# Reshaping a minibinder for a Psychroflexus nucleoid-associated protein

The starting design is a 66-residue minibinder that lays two helices against a mostly helical site on its target, the nucleoid-associated protein SAMN04488027_10875 from Psychroflexus.

Starting design: HRLSREELSERFDELFDEYERLAEAVERAEASGGSPERLAELEFLLSEGEKEAIELFAVIIAQARQ

Target: MFGDMMGMMNKIKETQAKVEETKKRLETVTLLEKSNDELLTVKITANREIKSIEIDDELLQDKEQLEDYLILTINKAIKKAGEVNEAEISAVAKDGLPDIPGLTS

A model of the two together, with the target as the first chain:
């Protein structure tokens, strides 16, 4: 079955363009991640760019506590942003080229 | 360091152009009654080109998902 050789190459090229378009859209998709007590809020894009950090004044009383909150909440935000990014890119790639192993994970 | 996503995209464009030229060479060889050995060589190169393009695209997707 070789009649589709240019067809597959064209489909790969089209899917690549859709992936790039999706990457740009994800720059504008934002997520909020908060500490359990909501004293710290991190706003991050699906491309892992932190847009803002809001810190309740209560956390300013203990520097080491604030540092621990930041590490935990920022790392959690990065993980969630990564999960959204991976899901969106994988969905686009799978829709375009469902027969390629490894594209879905 | 690995290639950037832009460099990988440029590499894919080069592979696409090479594949297209190979496909045209097959058409010309068939039209002129080219040797069976030459046609087999061209078809093998087309198959290898498709494999390389698929592998490169998988790398592009894996990098995009970072």
């Amino acid at each position: 079955m070789f009649g589709d050789m240019m067809g597959m190459m064209n489909k790969i090229k089209e899917t690549q363009a859709k992936v790039e378009e999706t990457k740009k859209r994800l720059e504008t998709v934002t997520l909020l991640e908060k500490s359990n007590d909501e004293l710290l809020t991190v706003k991050i894009t699906a491309n892992r760019e932190i847009k803002s950090i809001e810190i309740d004044d209560e956390l300013l009383q203990d520097k080491e506590q604030l540092e621990d909150y930041l590490i935990l909440t920022i790392n959690k935000a990065i993980k969630k942003a990564g999960e959204v990014n991976e899901a969106e890119i994988s969905a686009v790639a799978k829709d375009g080229l469902p027969d390629i192993p490894g594209l879905t994970s | 360091h690995r290639l950037s996503r832009e460099e990988l995209s440029e590499r894919f464009d080069e592979l696409f152009d090479e594949y297209e030229r190979l496909a045209e060479a097959v058409e010309r060889a068939e039209a002129s009654g080219g040797s069976p050995e030459r046609l087999a060589e061209l078809e093998f190169l087309l198959s290898e080109g498709e494999k390389e393009a698929i592998e490169l695209f998988a790398v592009i997707i894996a990098q995009a998902r970072q």

On the binder's first helix, F12 meets target I12, K13 and Q16, while F16 and Y19 cover a patch formed by target M5, M6 and M9. On the second, F57 rests among target I12, T15, Q16, L97 and L103, and R65 forms a salt bridge with target E86. All structures and binding outcomes here are computed predictions, not measurements.

Each mutant is built on, and compared with, the best design so far, called the working design.

## R5F

Problem: Could R5F give the binder a tighter hold on the target?

Solution: Yes, a tighter hold is predicted. Binder R5 pairs with target E20 but sits near the like charge of target K23. Phenylalanine lies against both and against target V19, so nonpolar contact and relief from repulsion probably outweigh the lost salt bridge. R5F enters the working design.

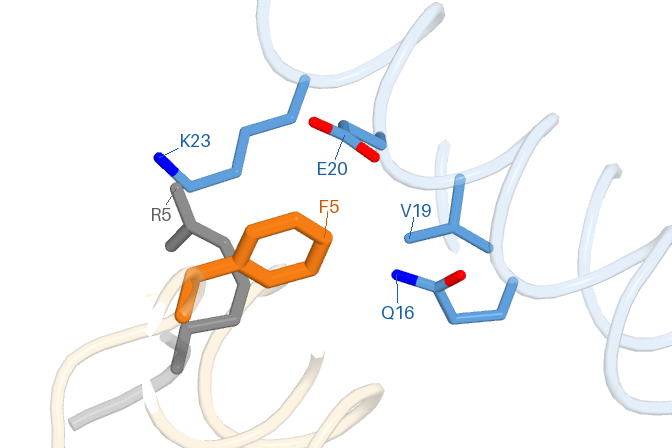
R5F beside target Q16, V19, E20 and K23, with the old side chain gray, the new one orange and target residues blue. Here and below, any dashes link polar atoms that lie close in one sampled model; the text follows the consensus of the predictions, so the two can differ.

## F12L, E27Q, L46I and E50D

Problem: Suppose someone swaps in F12L, E27Q, L46I and E50D. Is that an upgrade for binding?

Solution: No, a large downgrade is predicted. Binder positions 12, 46 and 50 keep their partners, but position 27 leaves target F2, and binder S9 loses its hydrogen bond to target Q16. No single change can be blamed, and none is kept.

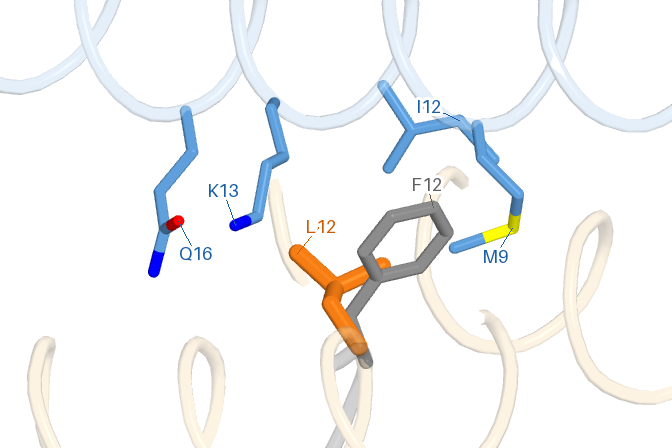
F12L near target M9, I12, K13 and Q16, with the old binder laid onto the new pose.

## F16S

Problem: Might the F16S mutant bind the target more poorly?

Solution: Yes, far poorer binding is expected. Binder F16 spans target M6, M9, N10 and K13, whereas serine only grazes target M9 and K13. A small polar group apparently cannot replace a broad ring against methionines. F16 stays.

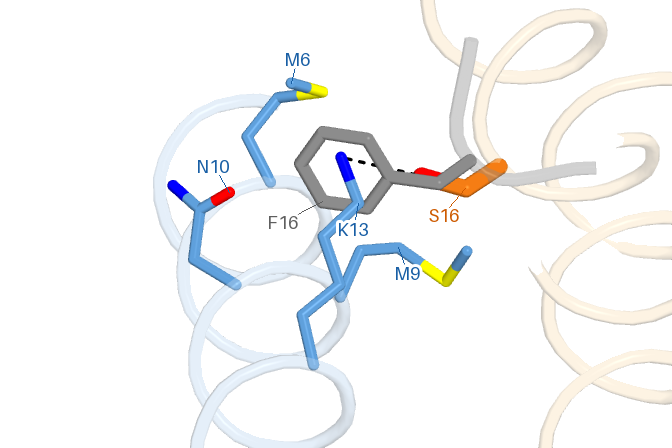
F16S with target M6, M9, N10 and K13.

## E27R, E30A, A58G and Q66L

Problem: Judge the mutant with E27R, E30A, A58G and Q66L: does binding drop?

Solution: No, predicted binding holds about steady. Binder R27 keeps target F2 and adds target M5, while positions 30 and 58 have little contact to lose. Position 66 bonds to target R48 through backbone, a link that survives the swap. The working design is unchanged.

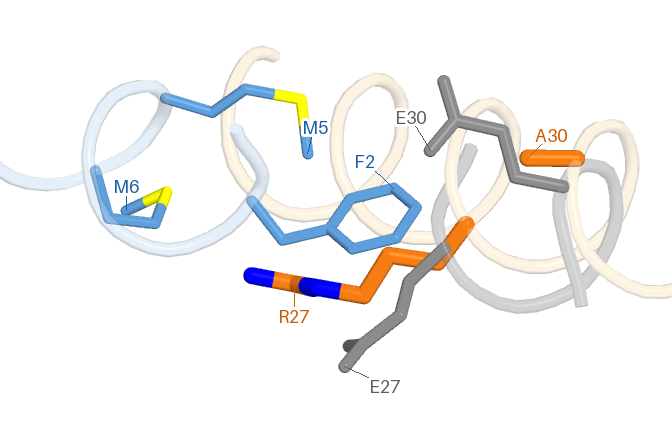
E27R and E30A near target F2, M5 and M6.

## F12L, E20Q, I54L and R65Q

Problem: Do F12L, E20Q, I54L and R65Q damage binding?

Solution: They don't; predicted binding improves. Binder Q65 retains arginine's contacts with target I89 and S90 and adds backbone-mediated hydrogen bonds with target R48 and E86. Binder L12 trades target K13 for Q16, L54 moves from target I100 to I12, and Q20 remains on target M6. The new bonds may help, though no change is tested alone. All four are carried forward.

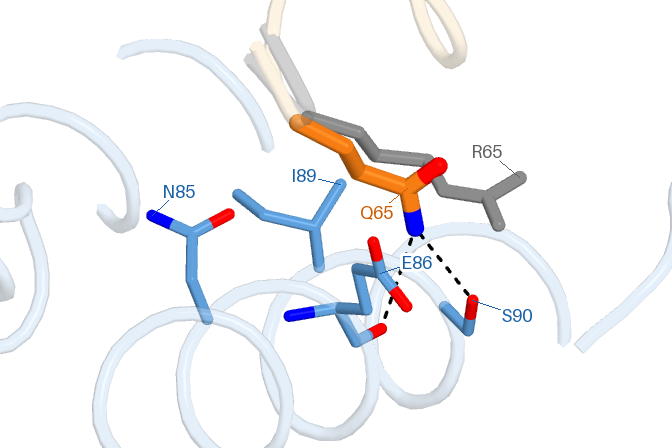
R65Q with target N85, E86, I89 and S90.

## F5R, L12F, A53P and Q65R

Problem: Could F5R, L12F, A53P and Q65R tighten the binder's hold?

Solution: No, a much looser hold is predicted, and the binder cannot be placed reliably. Three changes restore starting residues, so suspicion falls on A53P, which replaces an alanine touching target M9 with a proline likely to disrupt the second helix. The reversions may also cost something. All are discarded.

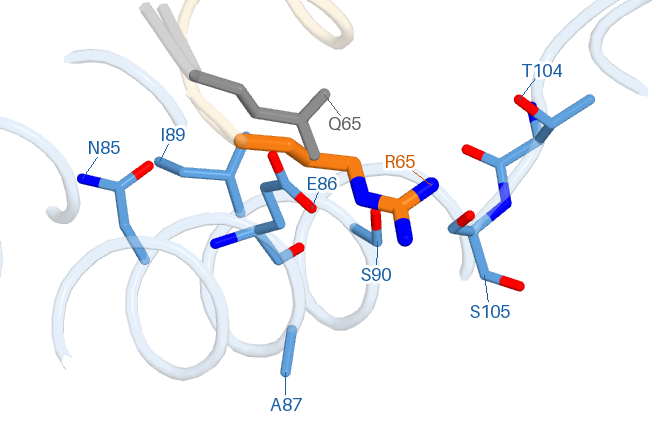
Q65R near target E86, I89 and S90, with the mutant laid onto the earlier design's pose.

## Y19L

Problem: Suppose Y19L goes in. Would that be an upgrade?

Solution: No, it is a steep computed downgrade. Binder Y19 covers target M5, M6 and M9 and hydrogen-bonds to the backbone of that M5. Leucine reaches only target M9, and binder F16 also slips off target M6. The patch seems to need a ring's breadth, so Y19 remains.

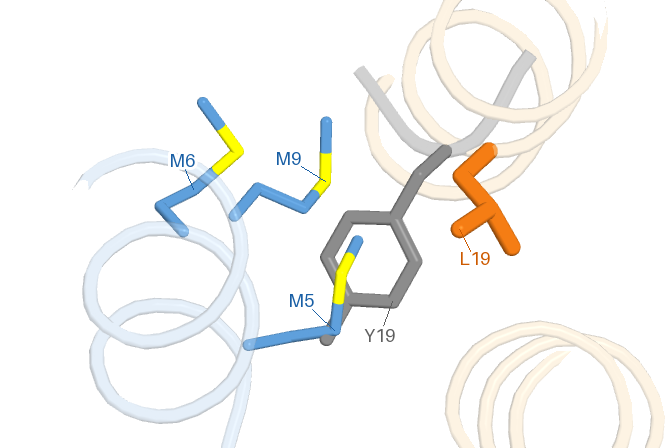
Y19L with target M5, M6 and M9.

## L12Y, E27Q, A53E and F57W

Problem: Might the mutant with L12Y, E27Q, A53E and F57W bind more poorly?

Solution: Yes, much poorer binding is expected, with no trustworthy bound arrangement. In the working design, L12 and F57 both meet target I12 and Q16, and A53 meets target M9. Larger rings may crowd this space, and glutamate may bury a charge, but neither idea is confirmed. Nothing is adopted.

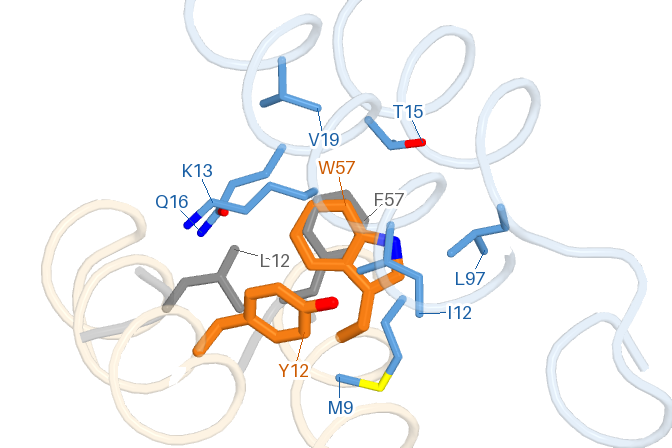
F57W and L12Y among target M9, I12, Q16 and L97.

## L46H

Problem: Judge the L46H mutant: does binding drop?

Solution: Yes, modelled binding drops sharply. Both side chains touch target M5, so the contacts do not explain the loss. Polar histidine may simply suit methionine less well. L46 is retained.

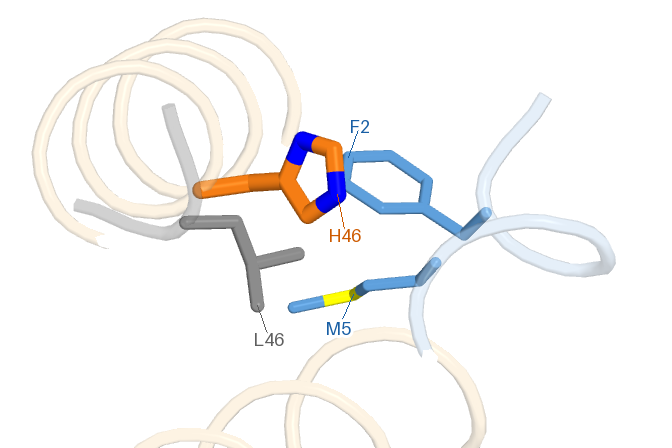
L46H beside target F2 and M5.

## I60F and A64L

Problem: Do I60F and A64L damage binding?

Solution: They do; predicted binding suffers badly, and the binder's placement becomes uncertain. Before the changes, binder I60 just brushes target Q16 and A64 sits against target I89. Extra bulk at either position could push the proteins apart. Neither change is kept.

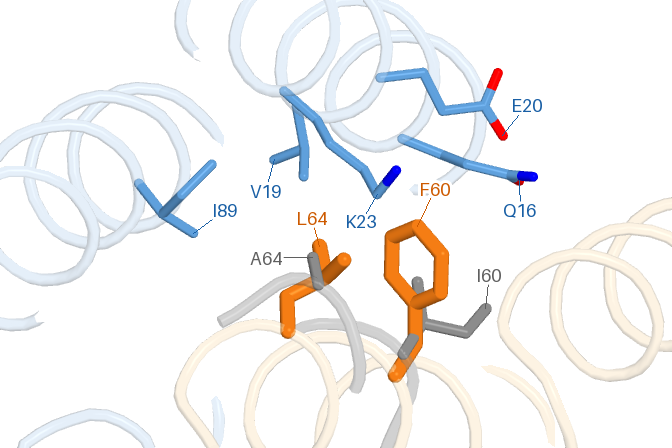
A64L and I60F with target Q16, V19, E20, K23 and I89.

## E27L

Problem: Could E27L give a tighter hold?

Solution: No, the predicted hold stays similar. Glutamate only skims target M5, while leucine contacts target M1, F2 and M5. Added contact may be worth little at the tip of a chain, which is often mobile. The working design keeps E27.

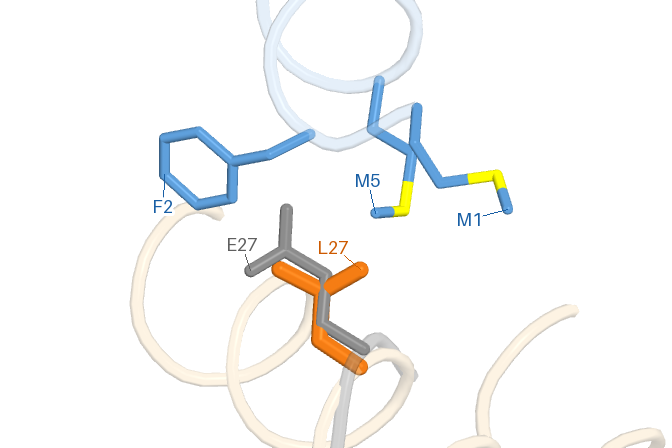
E27L with target M1, F2 and M5.

## F5K, A31R, L54D and Q65R

Problem: Suppose someone introduces F5K, A31R, L54D and Q65R. Is that an upgrade?

Solution: No, a major downgrade is computed. Binder K5 and R65 form salt bridges with target E20 and E86, respectively, but K5 loses target V19 and K23, and R65 lacks glutamine's backbone-mediated bonds. Binder D54 leaves target I12 and brings charge to nonpolar surroundings, while R31 makes no lasting contact. The salt bridges apparently cannot repay these losses, and the mutant is dropped.

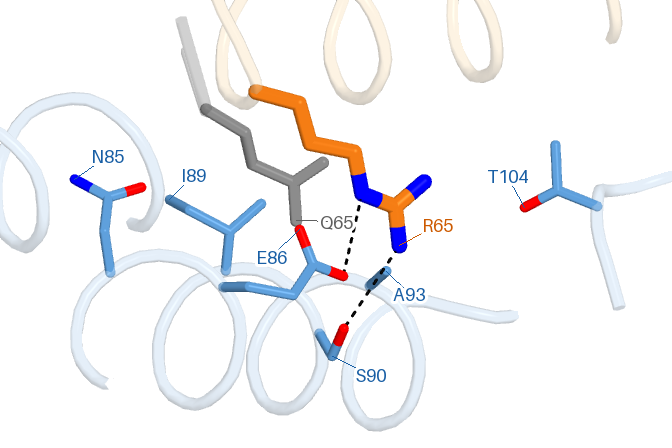
Q65R near target N85, E86, I89 and S90.

## S9N and I61V

Problem: Might the mutant with S9N and I61V bind more poorly?

Solution: No; it is expected to bind better. Binder S9 hydrogen-bonds only to target Q16, whereas the longer asparagine bonds to target Q16 and E20. Binder V61 keeps target A93 and exchanges target V19 and I89 for L103. Nearby, binder D13 gains a bond to target Q16, and F57 picks up target V19. The richer polar network is a plausible cause, though the changes share the credit. Both join the working design.

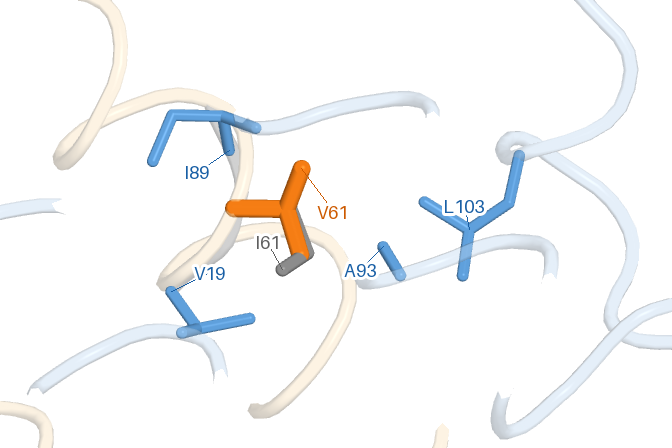
I61V among target V19, I89, A93 and L103.

## Y19F, A23V, V26A and L54A

Problem: Judge Y19F, A23V, V26A and L54A together: does binding drop?

Solution: No, computed binding stays roughly level. Binder F19 loses tyrosine's hydrogen bond yet still covers target M5, M6 and M9, suggesting that the ring matters more than the hydroxyl. Binder V23 shifts to target M6, A26 shifts to target F2, and A54 keeps target I100 but not I12. The working design stands.

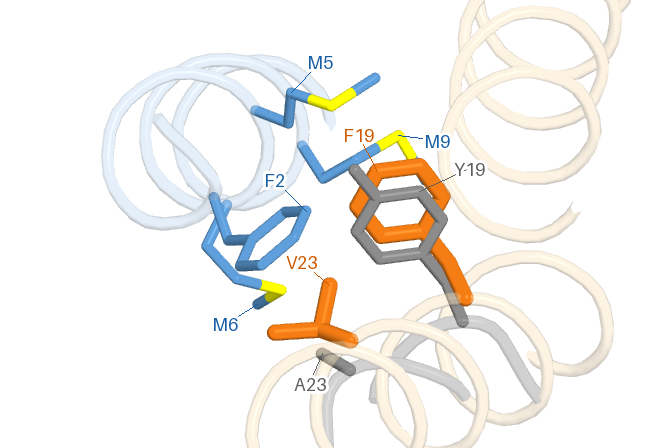
Y19F and A23V with target F2, M5, M6 and M9.

## D13G, Y19E, E27M and L54K

Problem: Do D13G, Y19E, E27M and L54K damage binding?

Solution: They do; predicted binding suffers greatly, and no dependable complex emerges. Charges replace the binder's ring on the target methionines and its leucine against target I12 and I100. Glycine also removes binder D13's links to target K13 and Q16. Any of these could contribute, and the mutant is set aside.

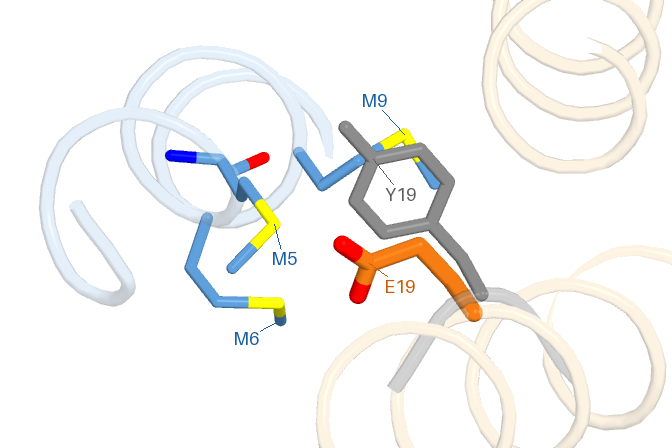
Y19E near target M5, M6 and M9, with the mutant laid onto the earlier design's pose.

## Q65Y

Problem: Could Q65Y tighten the hold on the target?

Solution: No, a far looser hold is predicted. Tyrosine lies against target E86, I89 and S90 and keeps the backbone link to target R48, but loses glutamine's hydrogen bonds to target E86 and S90. Binder N9 also loses its bond to target E20, and F57 leaves target A93 and L103. A compact amide seems to fit better, and Q65 stays.

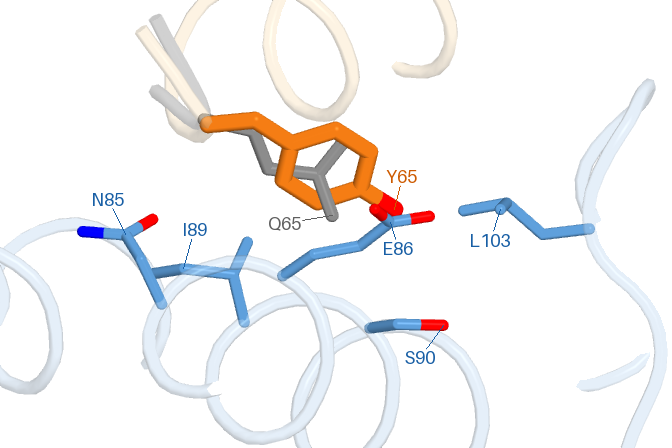
Q65Y with target N85, E86, I89, S90 and L103.

## The resulting design and what the target wants

The best design overall is the mutant that adds S9N and I61V to R5F, F12L, E20Q, I54L and R65Q. It is predicted to bind far better than the start, with a confidently modelled interface.

Final design: HRLSFEELNERLDELFDEYQRLAEAVERAEASGGSPERLAELEFLLSEGEKEALELFAVIVAQAQQ

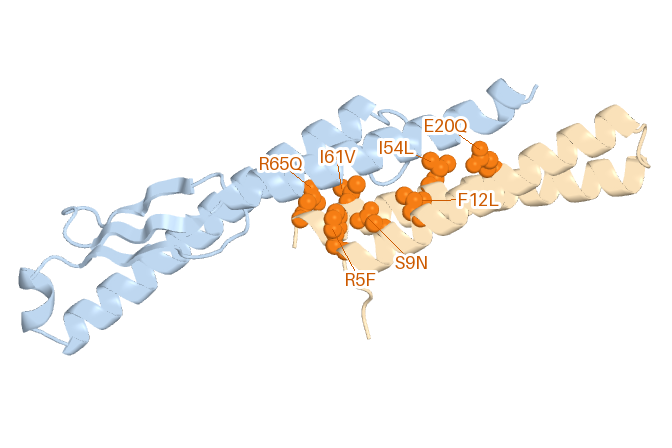
The whole final complex, with the target pale blue, the binder pale orange and side chains that differ from the start as orange spheres.

The predictions favor aromatic rings at binder positions 16 and 19 and leucine at 46 against the target's methionines, plus phenylalanine at 5 across target V19, E20 and K23. Binder F57 reaches widely across the middle of the site, though it is never changed alone. The favored combinations put modest nonpolar side chains at binder positions 12, 54 and 61 and hydrogen-bonding amides at 9 and 65, the former facing target Q16 and E20, the latter target E86 and S90.

They disfavor serine at binder position 16, leucine at 19, histidine at 46 and tyrosine at 65. Less certainly, since the changes come in groups, they argue against charge at 19, 53 or 54, proline at 53, and extra bulk at 57, 60 or 64. Extra contact from binder position 27 to the tip of the target brings no clear predicted gain.